The binder covered a surface of an acyl-CoA thioesterase from Lujinxingiaceae made up largely of strands and their adjoining loops, where aromatic and aliphatic side chains lay among charged ones. All structures and outcomes described here were obtained by computation, and none was measured experimentally.

The target sequence was: MNKNSPFQIEITVRGYELDAFNHVNHAVYLQYFEHARWMAFKELGLDALSEAGLAFVVRRAAVDYFEPARLFDELYVRLWIERAGTTSLTFGQDLVRKNDQQVLALAEIVAVCIGANGRPHPLPQQWKQAS

The starting binder was a nanobody (VHH): EVQLQESGGGLVQAGGSLRLSCAASGSISSKYHAGWYRQAPGKQREVVAVISSRGRTAYVDSVKGRFTISRDNAKNTVYLQMNSLKPEDTAVYYCNVKRADSYGPKEWGKGTLVTVSS

Predicted complex (target, then binder):
Amino acid sequence: MNKNSPFQIEITVRGYELDAFNHVNHAVYLQYFEHARWMAFKELGLDALSEAGLAFVVRRAAVDYFEPARLFDELYVRLWIERAGTTSLTFGQDLVRKNDQQVLALAEIVAVCIGANGRPHPLPQQWKQAS
Amino acid sequence: EVQLQESGGGLVQAGGSLRLSCAASGSISSKYHAGWYRQAPGKQREVVAVISSRGRTAYVDSVKGRFTISRDNAKNTVYLQMNSLKPEDTAVYYCNVKRADSYGPKEWGKGTLVTVSS
Repeated sequence: MNKNSPFQIEITVRGYELDAFNHVNHAVYLQYFEHARWMAFKELGLDALSEAGLAFVVRRAAVDYFEPARLFDELYVRLWIERAGTTSLTFGQDLVRKNDQQVLALAEIVAVCIGANGRPHPLPQQWKQAS
Repeated sequence: EVQLQESGGGLVQAGGSLRLSCAASGSISSKYHAGWYRQAPGKQREVVAVISSRGRTAYVDSVKGRFTISRDNAKNTVYLQMNSLKPEDTAVYYCNVKRADSYGPKEWGKGTLVTVSS
């Protein structure tokens, strides 16, 4: 998956996600981004990697917020691999409102592959490619 | 208040390229997000590309791999490089800026027409 052909899920905003101004809480955007990563990992066979004792942990998340999401907005949460290192993946993610295609937020997420001993582990080959 | 002026539009054959520029009257340094939008006749204005105050970009799916947004803060200018143009890209293209520290109003340019002939 790359920026031109990202992985994508759909979410409809729920009432408990709102802050006092009827905007989706900024921290909830991170939960949307994480859910998209879980769904992509499921499609790529993460359960097989977990049985091998490998996991990803987030080391850094950076988010630029453009526009608020509001109750019942239908959102695309998109995900691509920006960079692959030896033990880390940098994900690009965005949040887009379906009906007007407005970009609501952009994120960069650095995740590290760790082994059963909790130490960094080389990325499985299926995560290293693209170029 | 920041005033914006687009340039670089025109008539181009399908498969061709154009580069749009959006010059700002004041500093749009690291305090502003910027974007390009377009509006075809009879349609709603749609986002094309955005660039954050820190340089992160996003694109509408229909232009990914063909268009590139960039900014030059020293020149107070935002660019849209449009390659592999298609007739469906025909529209008036608008740039905007908004402060990165708020959800306040966007400042819009007047637009530049891009016509892509088949």

Residues were numbered sequentially along each chain, not by an antibody convention. In the starting model, CDR2 lay against target Lys3, Asp64, Phe66, Val103 and Leu106, while CDR1 met Tyr65 and Phe66. CDR3 reached target His26 and the stretch from Tyr65 to Pro68, and the framework added contacts that included target Arg78, Gln101 and Gln102. Each design carried one substitution and was compared with its parent, the best design up to that point.

Substituting Arg56 to Lys in CDR2 left predicted binding about level. The arginine had formed a salt bridge with target Asp64 while sitting near the like charge of Arg60. The lysine instead paired with target Glu108 and rested against Leu106, and binder Arg54 took over the bridge to Asp64. One arrangement of charges apparently compensated for the other, and the parent was retained.

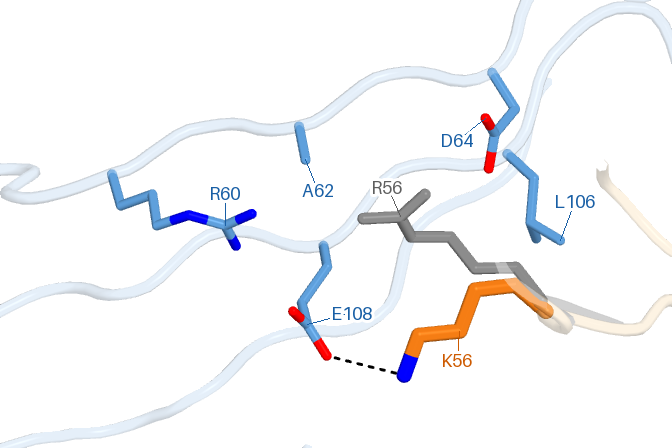
Arg56 to Lys beside target Arg60, Asp64, Leu106 and Glu108, with the old side chain in gray, the new in orange and target residues in blue. Here and below, any dashes link polar atoms that lie close in one sampled model; the text counts only contacts that most of the models share.

Changing Lys106 to Arg in CDR3 was predicted to make the binder more potent. The salt bridge with target Glu67 persisted, although a hydrogen bond to target Gln102 was lost. Arginine's flat guanidinium group may have engaged the carboxylate well enough to outweigh that loss. This design became the parent.

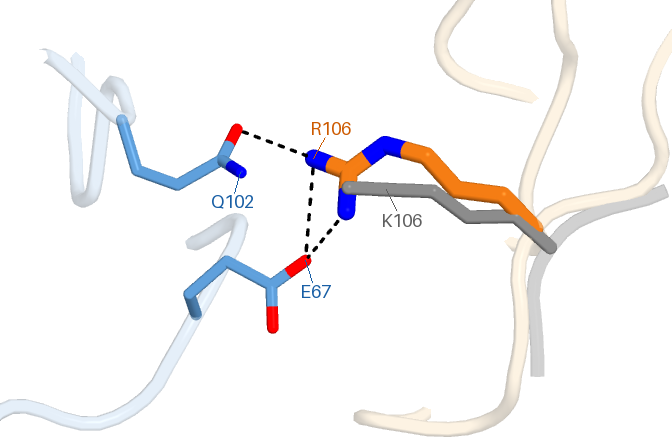
Lys106 to Arg, with target Glu67 and Gln102.

The Ile51 to Pro variant was computed to bind far worse. This CDR2 isoleucine had only grazed target Phe66, yet the variant could not be placed reliably on the target. Proline lacks an amide hydrogen and restricts the backbone, so it may have distorted the strand that carries binder Val50 and Ser52. It was not kept.

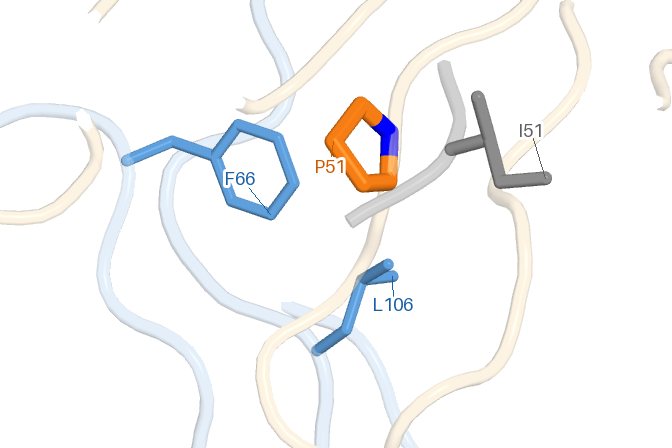
Ile51 to Pro, with the variant laid onto the parent's pose near target Phe66 and Leu106.

With His33 to Asn in CDR1, the modelled grip weakened. Like histidine, asparagine hydrogen-bonded to the backbone of target Tyr65 and lay against Phe66. Elsewhere, binder Arg56 gained a salt bridge with target Glu108, but binder Lys64, Lys98 and Tyr103 lost hydrogen bonds to target Lys3, Phe66 and His26, respectively. The smaller side chain may have let the binder settle differently, and histidine stayed.

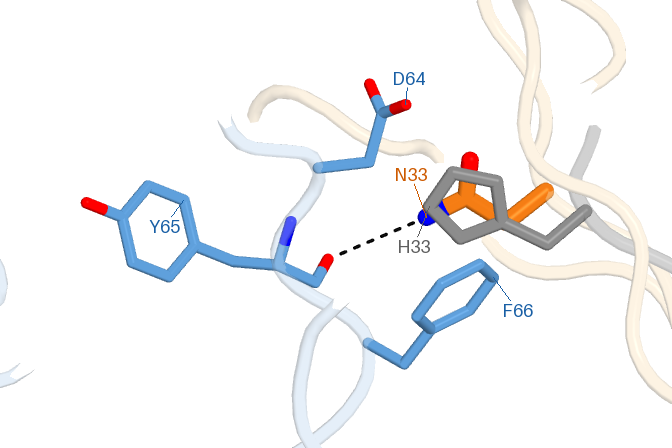
His33 to Asn, with target Asp64, Tyr65 and Phe66.

As a result of Asp101 to Gly, predicted affinity decreased. Neither residue made a persistent target contact at this CDR3 position. Nearby, however, binder Tyr103 lost its hydrogen bond to target His26 and its packing against Phe66, and binder Lys64 lost its bond to the target Lys3 backbone. Glycine may have loosened the loop presenting the tyrosine, and it was not adopted.

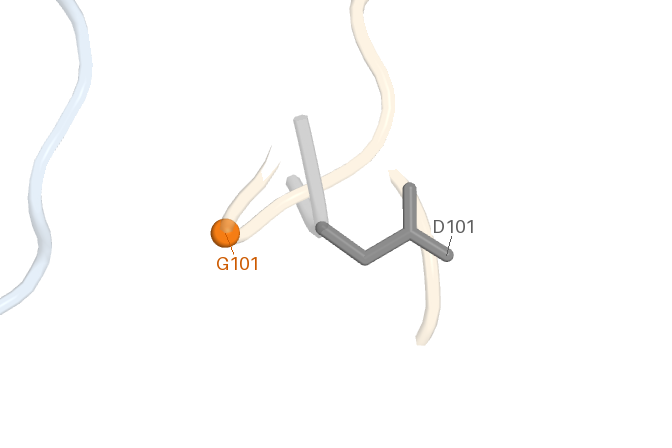
Asp101 to Gly, with no target residue near enough to be drawn.

For Ser52 to Gly, the prediction was that binding deteriorated. The CDR2 serine had hydrogen-bonded to target Asp64 and fitted against both Asp64 and Phe66, which glycine scarcely reached. Binder Arg56 also switched its salt bridge from target Asp64 to Glu108, and binder Lys64 lost its bond to target Lys3. Serine, which was retained, probably helped to seat CDR2 on the target strand.

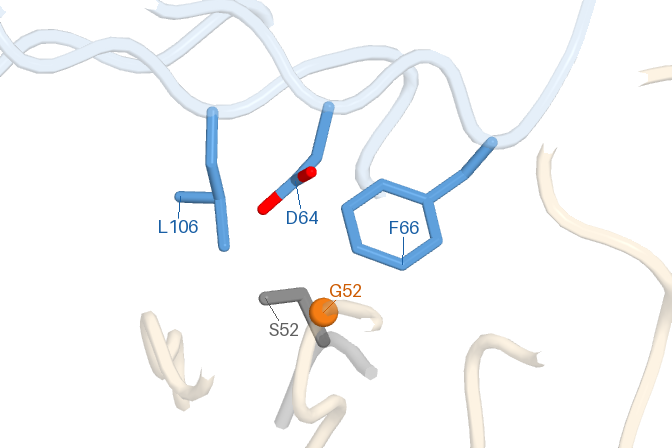
Ser52 to Gly, with target Asp64, Phe66 and Leu106.

Substituting Thr57 to Asp rendered the binder more potent in the calculations. This CDR2 position kept its backbone hydrogen bond to target Lys3, while the threonine's other hydrogen bond to that lysine gave way to a salt bridge. Placing a negative charge opposite the lysine's ammonium group plausibly accounted for the gain. The design, now carrying Asp57 and Arg106, became the parent.

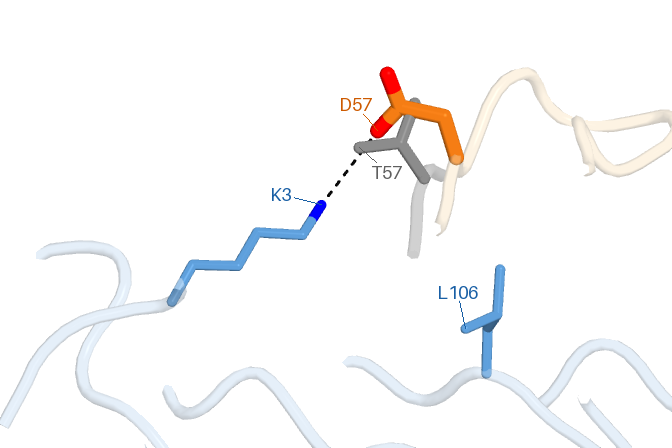
Thr57 to Asp, with target Lys3 and Leu106.

The Arg106 to Ala variant was predicted to bind much more weakly. Short and uncharged, alanine lost the salt bridge to target Glu67 and made no lasting contact in its place. The size of the decline suggested that this charge pair was a principal anchor for CDR3, and arginine remained.

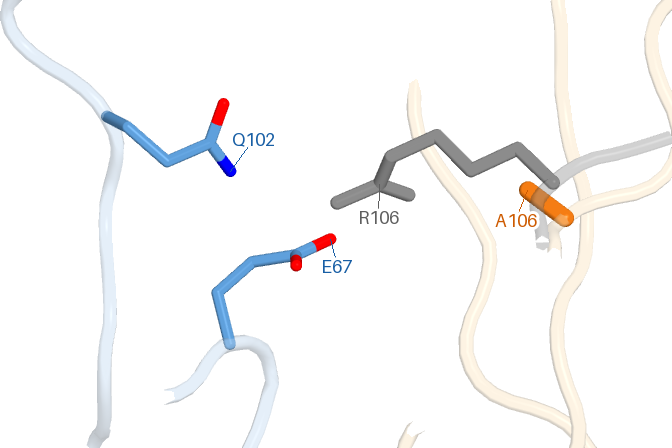
Arg106 to Ala, with target Glu67 and Gln102.

With His33 to Asn, now made in the parent containing Asp57, the predicted hold on the target was again poorer. Contacts with target Tyr65 and Phe66 survived, but the histidine's packing against target Asp64 did not. Binder Lys98 lost its hydrogen bond to the target Phe66 backbone, and binder Tyr103 exchanged target Tyr65 and Phe66 for His23. Added packing of binder Arg106 against target Glu67 evidently did not compensate. Histidine was kept, its ring apparently supporting CDR3 contacts in both backgrounds.

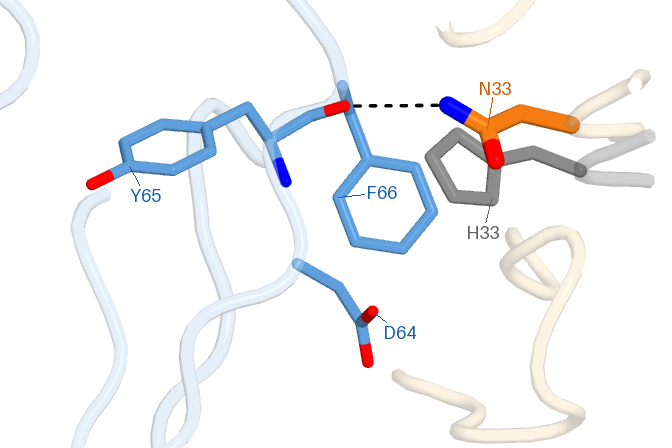
His33 to Asn in the Asp57 background, with target Asp64, Tyr65 and Phe66.

Following Asp101 to Gly in the same parent, computed affinity fell. The position still had no stable contact with the target, but binder Tyr103 gave up packing against target Tyr65 and Phe66 and picked up His23. Disturbance of the same tyrosine in both backgrounds supported an indirect role for the aspartate in shaping CDR3. The parent stood.

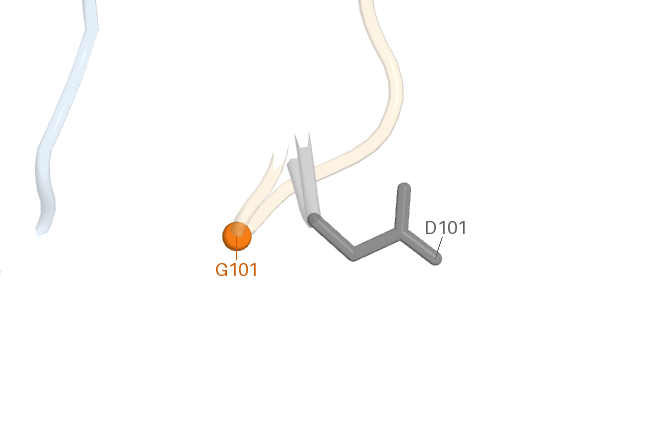
Asp101 to Gly in the Asp57 background, with no target residue near enough to be drawn.

The outcome for Arg56 to Ser was a decline in predicted binding. Serine still touched target Leu106 but could not form the salt bridge with target Asp64. Binder Arg54 took up that bridge, as it had in the Lys56 design, but serine offered no counterpart to lysine's pairing with target Glu108. A long, positive side chain therefore seemed to suit this acidic patch, and Arg56 stayed.

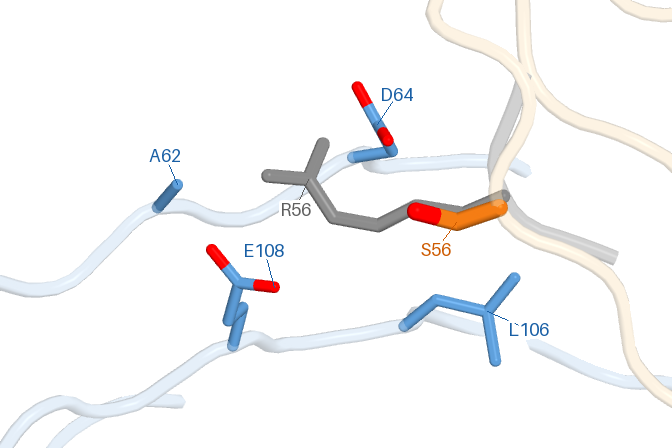
Arg56 to Ser, with target Ala62, Asp64, Leu106 and Glu108.

Changing Arg106 to His was predicted to leave the binder far less potent. Histidine lay against target Glu67 and hydrogen-bonded to it, but the salt bridge was gone, as was the packing of binder Tyr103 against target Tyr65. Because histidine is shorter and mostly neutral, the result implied that the glutamate needed a charged partner. The substitution was discarded.

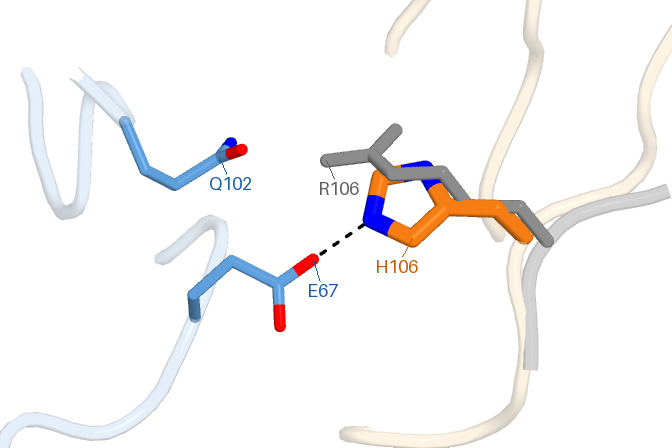
Arg106 to His, with target Glu67 and Gln102.

The Tyr103 to Phe variant bound far worse in the model. The CDR3 tyrosine had hydrogen-bonded to target His26 and nestled against His26, Tyr65, Phe66, Glu67 and Pro68, whereas phenylalanine rested only on target His23. The residues differ by just a hydroxyl, which probably held the ring in place in this parent. Tyrosine was retained.

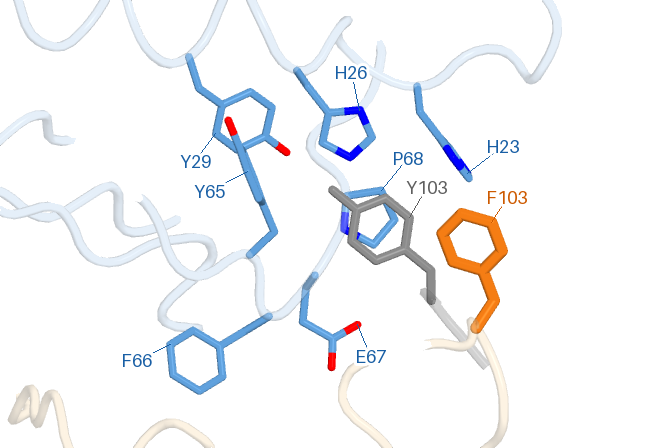
Tyr103 to Phe, with target His23, His26, Tyr29 and Tyr65 through Pro68.

With Ala100 to Tyr, the computed grip was much weaker. Both residues merely brushed target Tyr65, so the larger ring brought no new interaction, and binder Tyr103 lost its own packing there. These contacts did not explain so large a decline, although the added bulk may have strained CDR3. Alanine stayed.

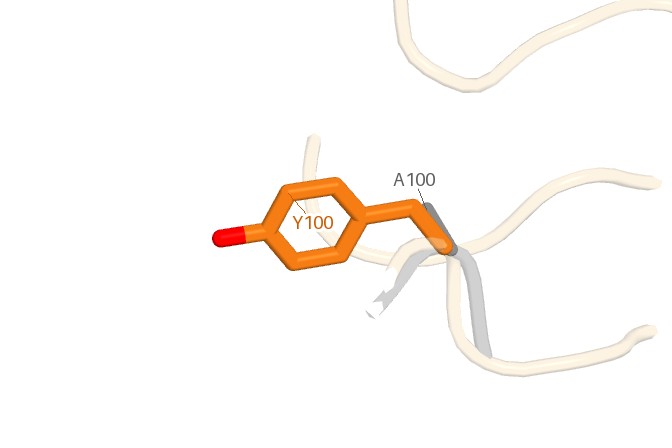
Ala100 to Tyr, with no target residue near enough to be drawn.

After substitution of Arg54 to Ala, predicted affinity held about steady. Either residue made only glancing contact with target Asp64. With binder Arg56 already pairing with that aspartate, the second CDR2 arginine appeared dispensable. The parent was unchanged.

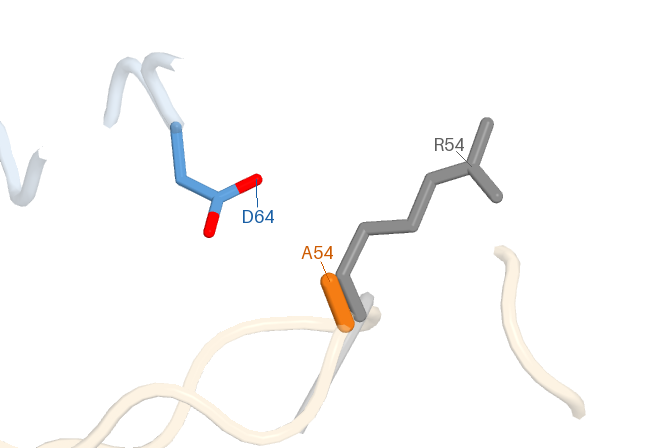
Arg54 to Ala, with target Asp64.

For Ala58 to Val, modelled binding deteriorated sharply. The CDR2 alanine had fitted against target Val103 and Leu106, and with valine no dependable arrangement of the complex emerged. Although this patch is hydrophobic, it probably left too little room for a branched side chain. Valine was not carried forward.

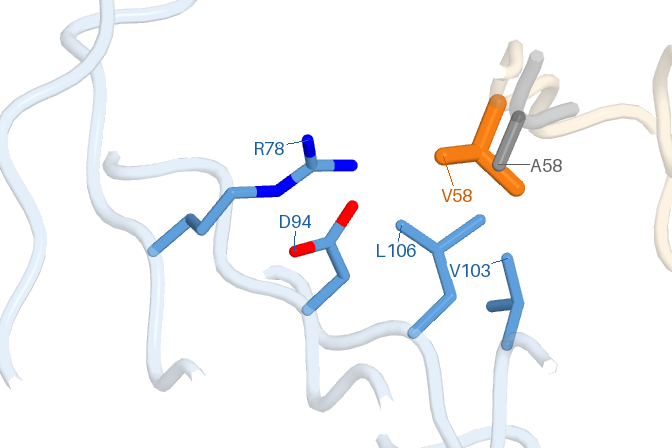
Ala58 to Val, with the variant laid onto the parent's pose near target Arg78, Asp94, Val103 and Leu106.

Substituting Ser53 to Gly lowered the binder's predicted potency. Serine's marginal contact with target Asp64 disappeared, which alone hardly explained the result. Greater flexibility in CDR2, directly beside binder Ser52, was a possible cause, and serine was kept.

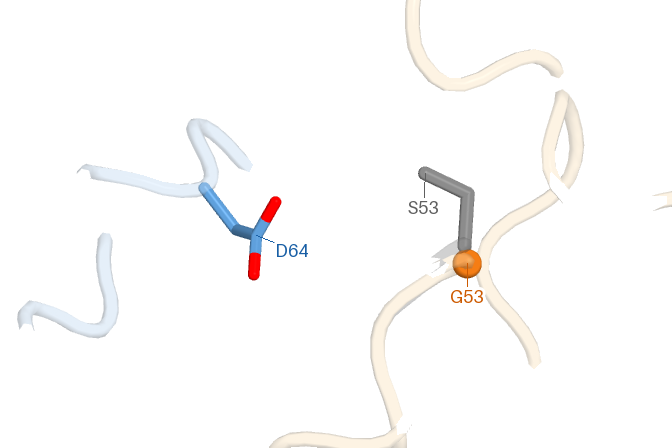
Ser53 to Gly, with target Asp64.

The Ser102 to Met variant was predicted to bind better. Serine had made no sustained contact, whereas methionine reached from CDR3 to target His26, Tyr29, Tyr65, Glu67 and Pro68. Its flexible, nonpolar side chain seemed well suited to this ring-lined surface. Binder Tyr103 left target Tyr65 and gained packing and a hydrogen bond with target His23. Binder Ala58 lost its packing against target Val103, and binder Lys98 its salt bridge with target Glu67, but the new contacts apparently outweighed these losses. The substitution was kept.

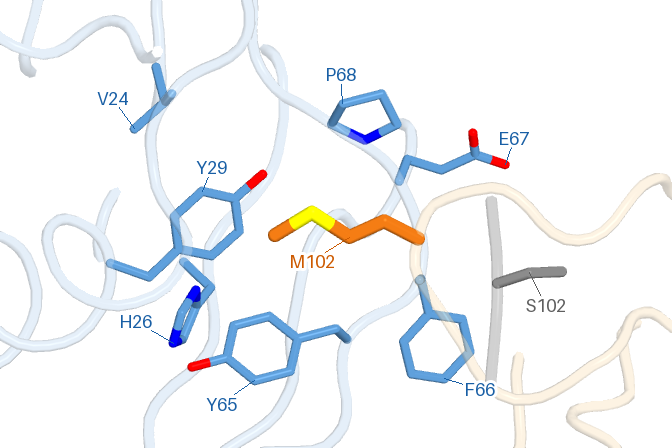
Ser102 to Met, with the parent laid onto the new pose near target His26, Tyr29, Tyr65, Glu67 and Pro68.

The best design overall thus combined Thr57 to Asp, Ser102 to Met and Lys106 to Arg. It was predicted to bind far better than the starting nanobody, and its interface was modelled with confidence.

Its sequence was: EVQLQESGGGLVQAGGSLRLSCAASGSISSKYHAGWYRQAPGKQREVVAVISSRGRDAYVDSVKGRFTISRDNAKNTVYLQMNSLKPEDTAVYYCNVKRADMYGPREWGKGTLVTVSS

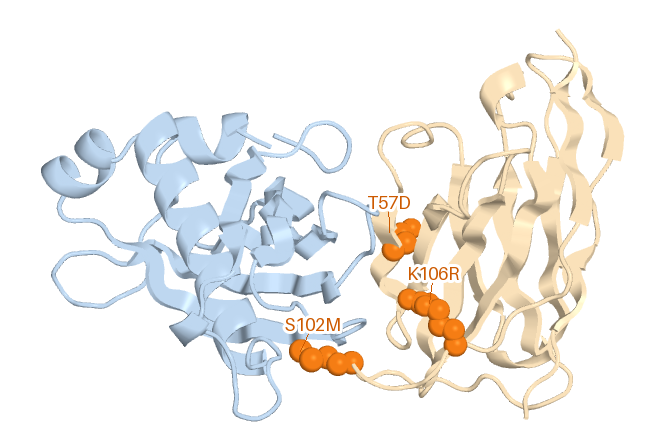
The whole final complex, with the target in pale blue, the binder in pale orange and the substituted side chains Asp57, Met102 and Arg106 as orange spheres.

Taken together, the predictions favored complementary charges around a closely packed centre at target Tyr65 and Phe66. The preferred binder residues were arginine at 106 opposite target Glu67, aspartate at 57 opposite target Lys3, and arginine or lysine at 56 beside target Asp64 and Glu108. In CDR3, they favored a long, nonpolar methionine at 102 and a tyrosine, with its hydroxyl, at 103. Against the central stretch of the target, they favored a histidine ring at binder position 33 and a small hydrogen-bonding serine at 52.

The predictions weighed against removing the positive charge at binder position 56 or 106 and against enlarging the alanines at 58 and 100. They also disfavored proline at 51 and glycine at 53 or 101, positions that had little contact with the target but probably maintained the shape of the binding loops.